User: The target is a DUF7716 domain-containing protein from Pseudomonadota.

Target sequence: MQIVKKEKIKLSDFIVFVKNNIKIVKEDFCLYCENSDEPLSQDTWCYVDEYPTGDDNGNDVFSDFVVNNDLELLYYGEQFTDVINNVLMQEDEPDIYIIIEALNYYMENDDFLDFDK

Starting nanobody, numbered sequentially along the chain: DVQLVESGGGLVQAGGSLRLSCAASGFKFKQYAMYWGRQAPGKGREWVSGISRKGRKTAYASSVKGRFTISRDNAKNTLYLQMNNLKPEDTALYYCAKDVRVIRNLTDGLDGLYWGQGTQVTVSS

Backbone model:
Amino acid sequence: MQIVKKEKIKLSDFIVFVKNNIKIVKEDFCLYCENSDEPLSQDTWCYVDEYPTGDDNGNDVFSDFVVNNDLELLYYGEQFTDVINNVLMQEDEPDIYIIIEALNYYMENDDFLDFDK
Amino acid sequence: DVQLVESGGGLVQAGGSLRLSCAASGFKFKQYAMYWGRQAPGKGREWVSGISRKGRKTAYASSVKGRFTISRDNAKNTLYLQMNNLKPEDTALYYCAKDVRVIRNLTDGLDGLYWGQGTQVTVSS
């Protein structure tokens, strides 16, 4: 299953894609946006692109696409899929709103949203 | 190129105060957690304080808690350390540091950080 990179995609559409393919999707992508300061919503526009490489000091070196479009990192792929997997472990058929809430919670708290507490 | 340039160090009497600044360039400052570390003469580098990318979470080493305040101004790409009630044991070269990755939580260790050149703080008794 291939993720289309360097194209504008609605966050809600990308969440549905990853959720429906969670067992086979490779985590070798990152999610980017134009402004990472705003909370995510179902109408948020984002981009999927490659993981950055590293310089000699270990700092991320982003792709030309990310740099030329002044994009900001939202999630490394493993973080994004971990949040979705965590939601799926708590709910069989989560709606899009709870998944986005969990993503925002992770962004602010560096922790997974726990539905029972 | 990532650059971190510390300033504001100097000689101060015990009980005094200093404010350190760190000017950042070559990366999207607002996306990264930032840190202060220090190295006293003849000792290894010590983690001092950290601040999350939006400034909402802060952390301090127990030796400085209540005396030091970390802050940031994302519009100016600048990190600060306000140091109050300074003691001779605070004498050290103070370093600004950037997390090498965009992460959501603060680290309280030295691994995975990119360091500036440091500014000397000397506290006389």

Model: Every structure, gain, loss and neutral effect described here is computed rather than measured.

User: For the first step, label the binder's p.Tyr32Arg variant as gain, loss or neutral for binding.

Model: A predicted loss. Tyr32 in CDR1 grazes target Asp60 and Phe62. The arginine variant cannot be placed with confidence, so contacts do not explain the drop. The starting design remains the current lead.

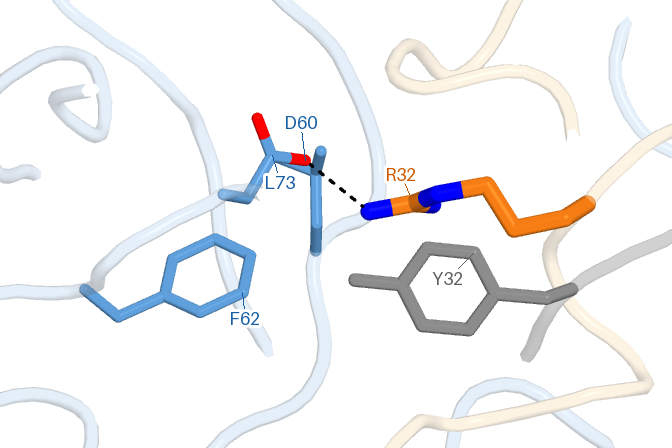
The p.Tyr32Arg replacement, with the old side chain in gray, the new one in orange, and target Asp60, Phe62 and Leu73 in blue. Throughout, dashed lines are the polar contacts of just the one model drawn; some don't hold up in repeat predictions, and the text doesn't count them.

User: So if I introduce p.Lys28Tyr, does binding go down?

Model: Yes, it is predicted to drop. Lys28 in CDR1 packs against target Asp70 and Glu72 and forms salt bridges with both. Losing that charge pairing may be the cost, though the tyrosine variant has no reliable pose. Lysine stays.

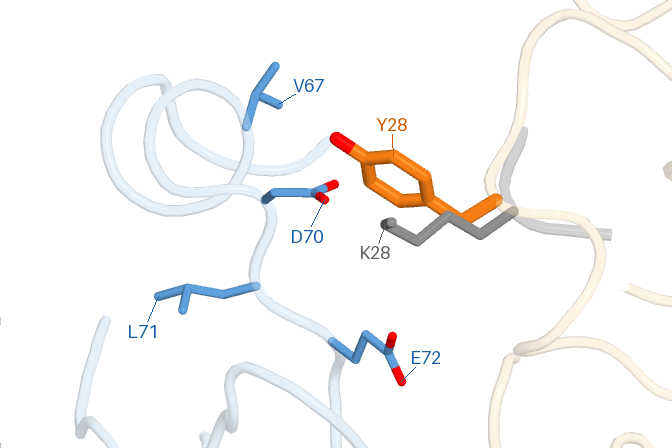
The p.Lys28Tyr replacement beside target Asp70, Leu71 and Glu72.

User: Should p.Ser52Asn be avoided?

Model: No, it boosts predicted binding. Ser52 in CDR2 has no stable contact, whereas asparagine hydrogen-bonds to the backbone of target Glu108, probably thanks to its longer reach. Binder Lys54 also shifts its hydrogen bond from the backbone of target Asp37 to that of Ser36 and settles against Met107 and Glu108, while binder Lys28 loses its packing with target Asp70. This becomes the current lead.

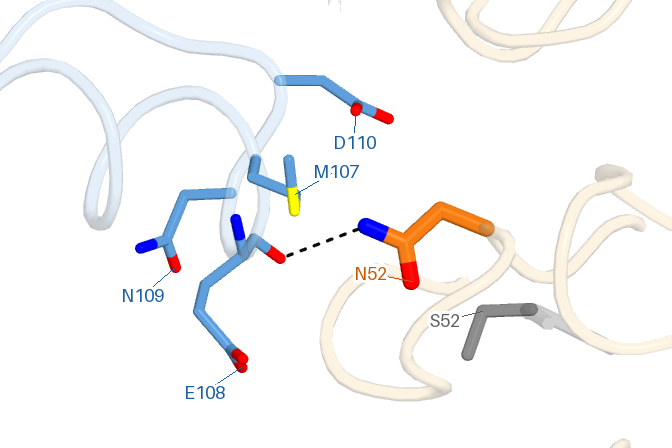
The p.Ser52Asn replacement near target Met107, Glu108 and Asp110.

User: Would p.Lys98Leu with p.Asn105Asp likely compromise the binder's hold on the target?

Model: Yes, the modelled hold weakens. In CDR3, Lys98 brushes target Asn59, and Asn105 lightly touches target Tyr106 and Asp110. Neither new residue keeps a lasting contact, and binder Arg101 loses a salt bridge to target Asp60. Making the binder more negative may suit this acidic surface poorly, but the two effects cannot be separated here. Neither replacement is kept.

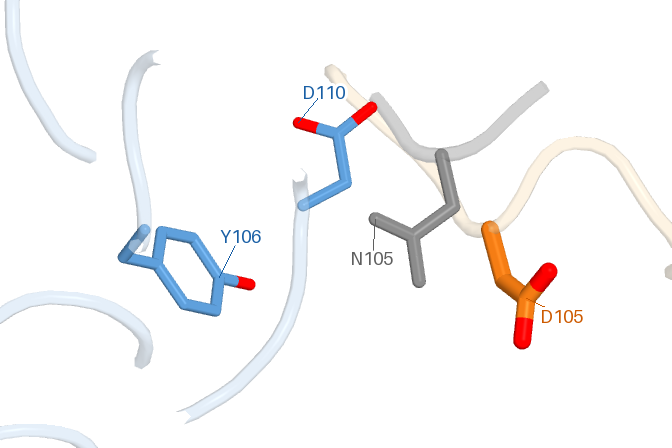
The p.Asn105Asp replacement beside target Tyr106 and Asp110.

User: Is p.Lys28Ile a gain, a loss or neutral?

Model: A computed loss. The lysine's salt bridges to target Asp70 and Glu72 give way to faint contact with Leu71 and Glu72. Both uncharged replacements at this CDR1 position fare worse, suggesting that the positive charge matters. Lys28 stays.

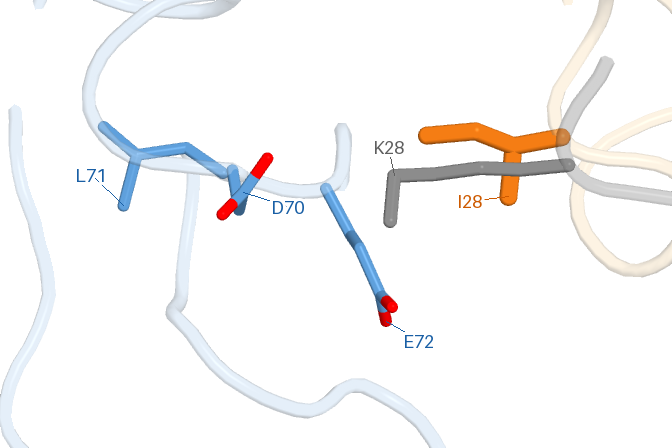
The p.Lys28Ile replacement beside target Asp70, Leu71 and Glu72.

User: If I introduce p.Arg53Tyr and p.Arg104Asn together, does binding go down?

Model: No, it is predicted to go up. Arg53 in CDR2 hydrogen-bonds to the backbone of target Leu73 and Leu74, while tyrosine only skims target Met107. At CDR3 position 104, neither the current lead's arginine nor the asparagine engages the target steadily. Binder Lys30 loses packing with target Asp37, and binder Arg101 its salt bridge to target Asp60. These contacts do not explain the gain, and neither replacement can be credited alone. Both join Asn52 in the current lead.

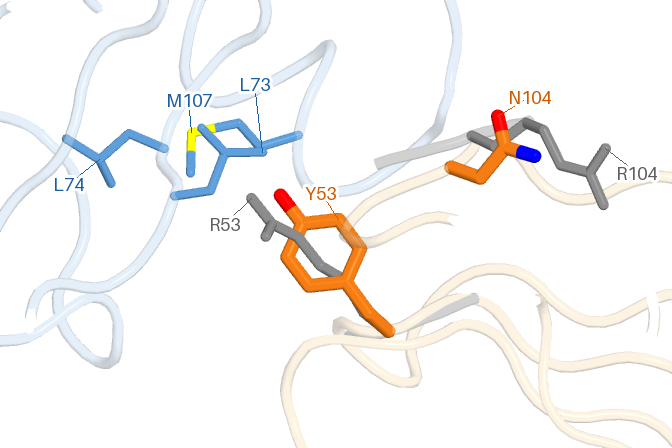
The p.Arg53Tyr and p.Arg104Asn replacements with target Leu73, Leu74 and Met107.

User: Should p.Asn105Asp on its own be avoided?

Model: Yes, predicted binding drops. Asn105 in CDR3 hydrogen-bonds to target Tyr106 and rests against Asp110. Aspartate keeps both contacts and adds a hydrogen bond to target Gln79, but puts a negative charge beside Asp110, and repulsion plausibly outweighs the extra bond. Binder Lys98 also loses its hydrogen bond to target Asn59. Asparagine stays.

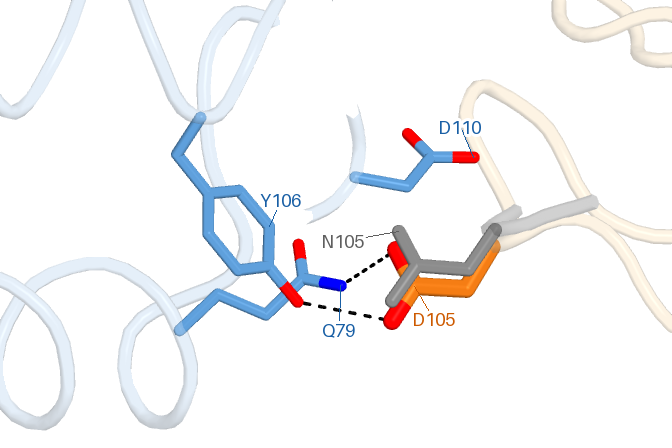
The p.Asn105Asp replacement among target Gln79, Tyr106 and Asp110.

User: Would p.Lys54Arg likely compromise the hold?

Model: Unlikely; the modelled hold stays about the same. Either CDR2 residue hydrogen-bonds to the backbone of target Ser36 and lies against Glu108. Arginine gains a salt bridge with Glu108 but gives up packing with target Met107, perhaps an even trade. The current lead keeps lysine.

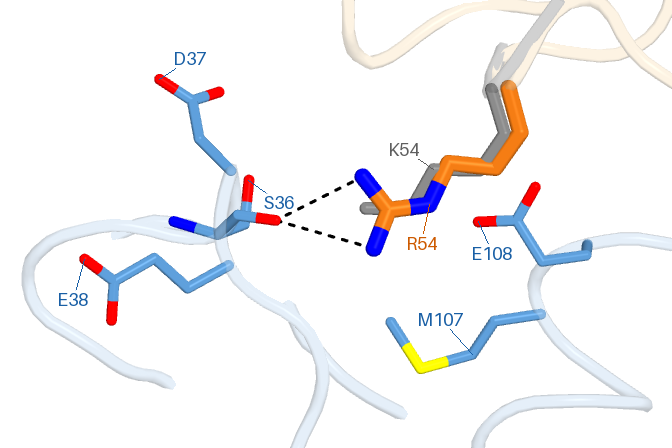
The p.Lys54Arg replacement near target Ser36, Met107 and Glu108.

User: Label the next step, p.Ile103Leu, as gain, loss or neutral.

Model: A predicted loss. Ile103 in CDR3 nestles against target Leu73, Tyr75 and Tyr76. Leucine exchanges the Tyr75 contact for one with Leu74, and binder Lys98 loses its bond to target Asn59. The side chains are equal in size, so the position of the branch probably matters. Isoleucine stays.

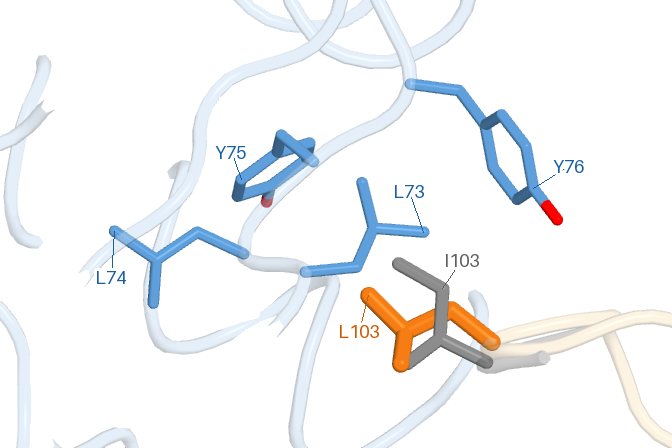
The p.Ile103Leu replacement against target Leu73, Leu74, Tyr75 and Tyr76.

User: So if I introduce p.Tyr32Phe, does binding go down?

Model: No, it is expected to hold steady. The light CDR1 contact with target Asp60 and Phe62 fades, suggesting that the hydroxyl contributes little in this design. Binder Lys98 again loses its bond to target Asn59, so that loss alone probably does not explain the earlier drops. Tyr32 stays.

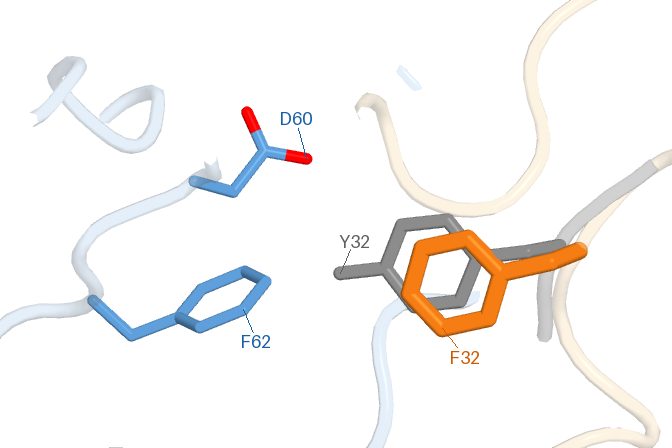
The p.Tyr32Phe replacement beside target Asp60 and Phe62.

User: Should p.Val102Leu be avoided?

Model: Yes, predicted binding drops sharply. Val102 in CDR3 makes backbone hydrogen bonds to target Asp60 and Tyr76 and packs against Asp60, Phe62 and Leu73. Leucine retains the packing and the Tyr76 bond but loses the Asp60 bond, and binder Lys98 loses its bond to target Asn59. The extra bulk may push the loop out of position. The current lead is unchanged.

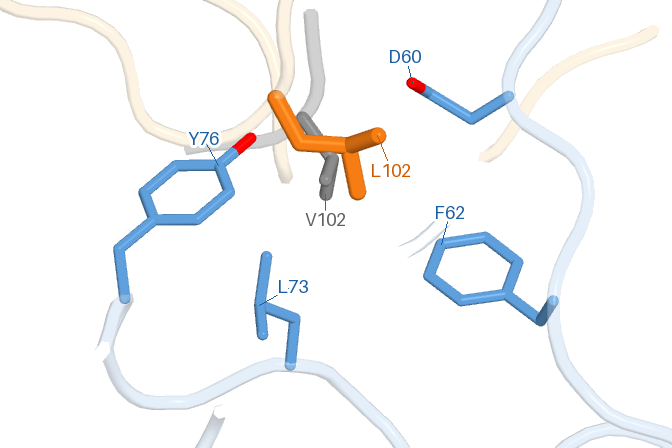
The p.Val102Leu replacement among target Asp60, Phe62, Leu73 and Tyr76.

User: Would p.Val102Ala likely compromise the hold?

Model: Unlikely; the hold is predicted to tighten. Alanine gives up valine's packing but keeps the backbone hydrogen bonds to target Asp60 and Tyr76. Binder Gln31, Tyr32 and Val100 gain packing with target Leu73, Asp60 and Asn59, respectively. Together with the leucine result, this suggests that a smaller side chain lets the loops sit closer to the target. Ala102 enters the current lead.

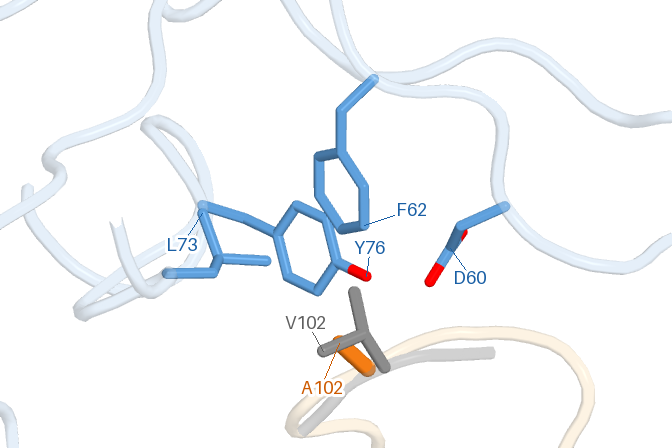
The p.Val102Ala replacement among target Asp60, Phe62, Leu73 and Tyr76.

User: Does p.Gln31Arg count as gain, loss or neutral?

Model: A computed loss. Gln31 in CDR1 lies against target Glu72 and Leu73 and hydrogen-bonds to the Leu73 backbone. Arginine keeps that bond but moves its packing to target Ser36, also hydrogen-bonding there, while binder Lys54 loses its own bond to Ser36. The two positive side chains may compete for one spot. Glutamine stays.

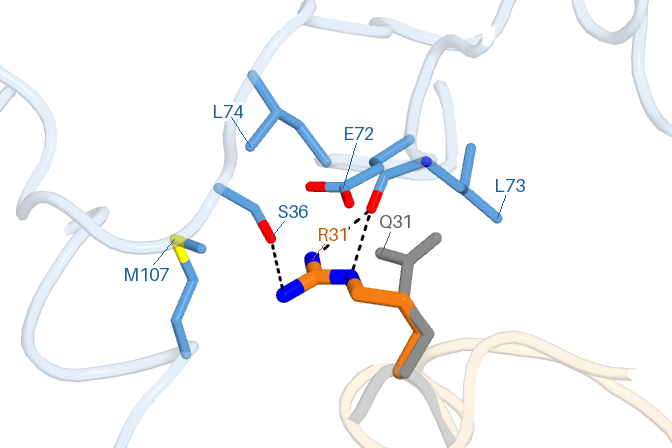
The p.Gln31Arg replacement near target Ser36, Glu72 and Leu73.

User: If I introduce p.Tyr53Phe, does binding go down?

Model: No, predicted binding is about level. Tyr53 in CDR2 only just reaches target Met107, and phenylalanine rests more fully against it. Neither the hydroxyl nor the added packing appears decisive. The current lead keeps tyrosine.

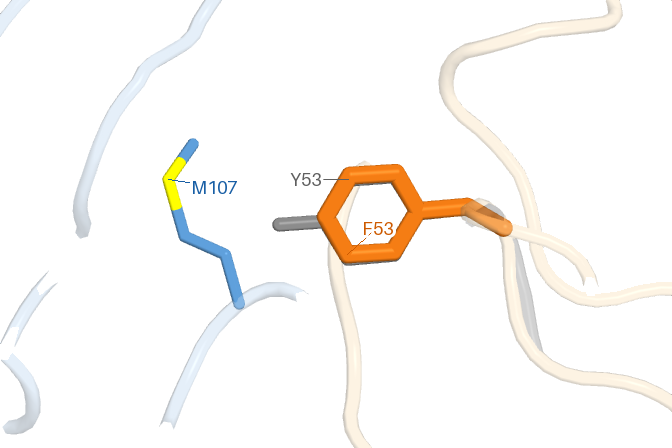
The p.Tyr53Phe replacement beside target Met107.

User: Should combining p.Lys54Arg and p.Ile103Leu be avoided?

Model: Yes, computed binding falls steeply. In CDR2, Arg54 keeps the packing with target Met107 and Glu108 and gains a salt bridge to Glu108, but loses the Ser36 bond. In CDR3, Leu103 again trades target Tyr75 for Leu74. Binder Tyr53 gains a hydrogen bond to the backbone of target Met107, while binder Asn52 loses one to target Asp110. The earlier steps make leucine a suspect, but they predate Ala102, so the size of this drop cannot be assigned to either replacement. Neither is kept.

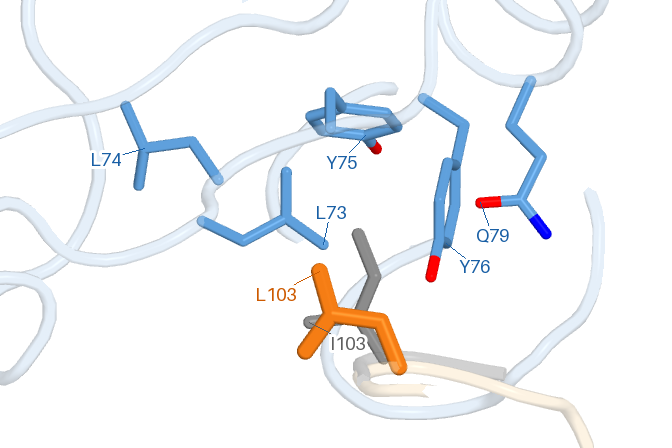
The p.Ile103Leu replacement with target Leu73, Leu74, Tyr75, Tyr76 and Gln79.

User: Which design is best overall?

Model: The current lead, carrying p.Ser52Asn, p.Arg53Tyr, p.Val102Ala and p.Arg104Asn. It ranks far above the start in the predictions, and its interface is modelled with confidence.

Its sequence: DVQLVESGGGLVQAGGSLRLSCAASGFKFKQYAMYWGRQAPGKGREWVSGINYKGRKTAYASSVKGRFTISRDNAKNTLYLQMNNLKPEDTALYYCAKDVRAINNLTDGLDGLYWGQGTQVTVSS

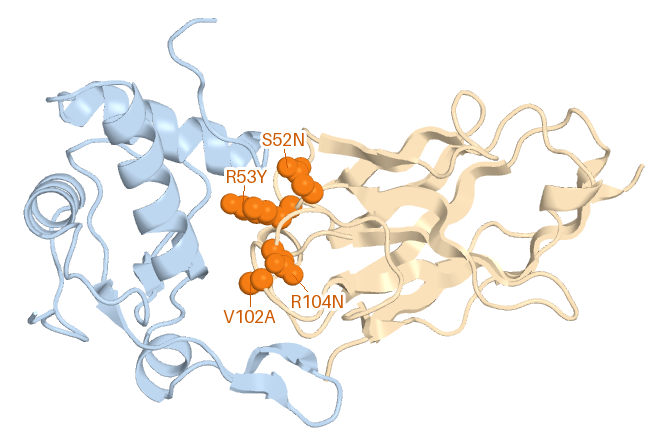
The whole final complex, with the target in pale blue, the binder in pale orange, and side chains that differ from the start as orange spheres.

User: What does this target want from a binder?

Model: The predictions favor a closely seated CDR3, with backbone hydrogen bonds from binder Val100 to target Asp60 and from binder Ala102 to target Asp60 and Tyr76. They prefer a small side chain at 102, isoleucine at 103 against target Leu73, Tyr75 and Tyr76, and a neutral amide at 105 beside target Asp110.

In CDR1, they favor a positive charge at 28 facing target Asp70 and Glu72, and glutamine at 31, with binder Lys30 supplying further salt bridges. In CDR2, they favor asparagine at 52, reaching target Glu108 and Asp110. Tyrosine and phenylalanine fare similarly at binder positions 32 and 53, as do lysine and arginine at 54 when exchanged alone.

The predictions argue against extra bulk at binder position 102, leucine at 103, a negative charge at 105 and uncharged replacements at 28. They also disfavor arginine at 31 or 32, so even this acidic target appears to reward positive charge only where it fits.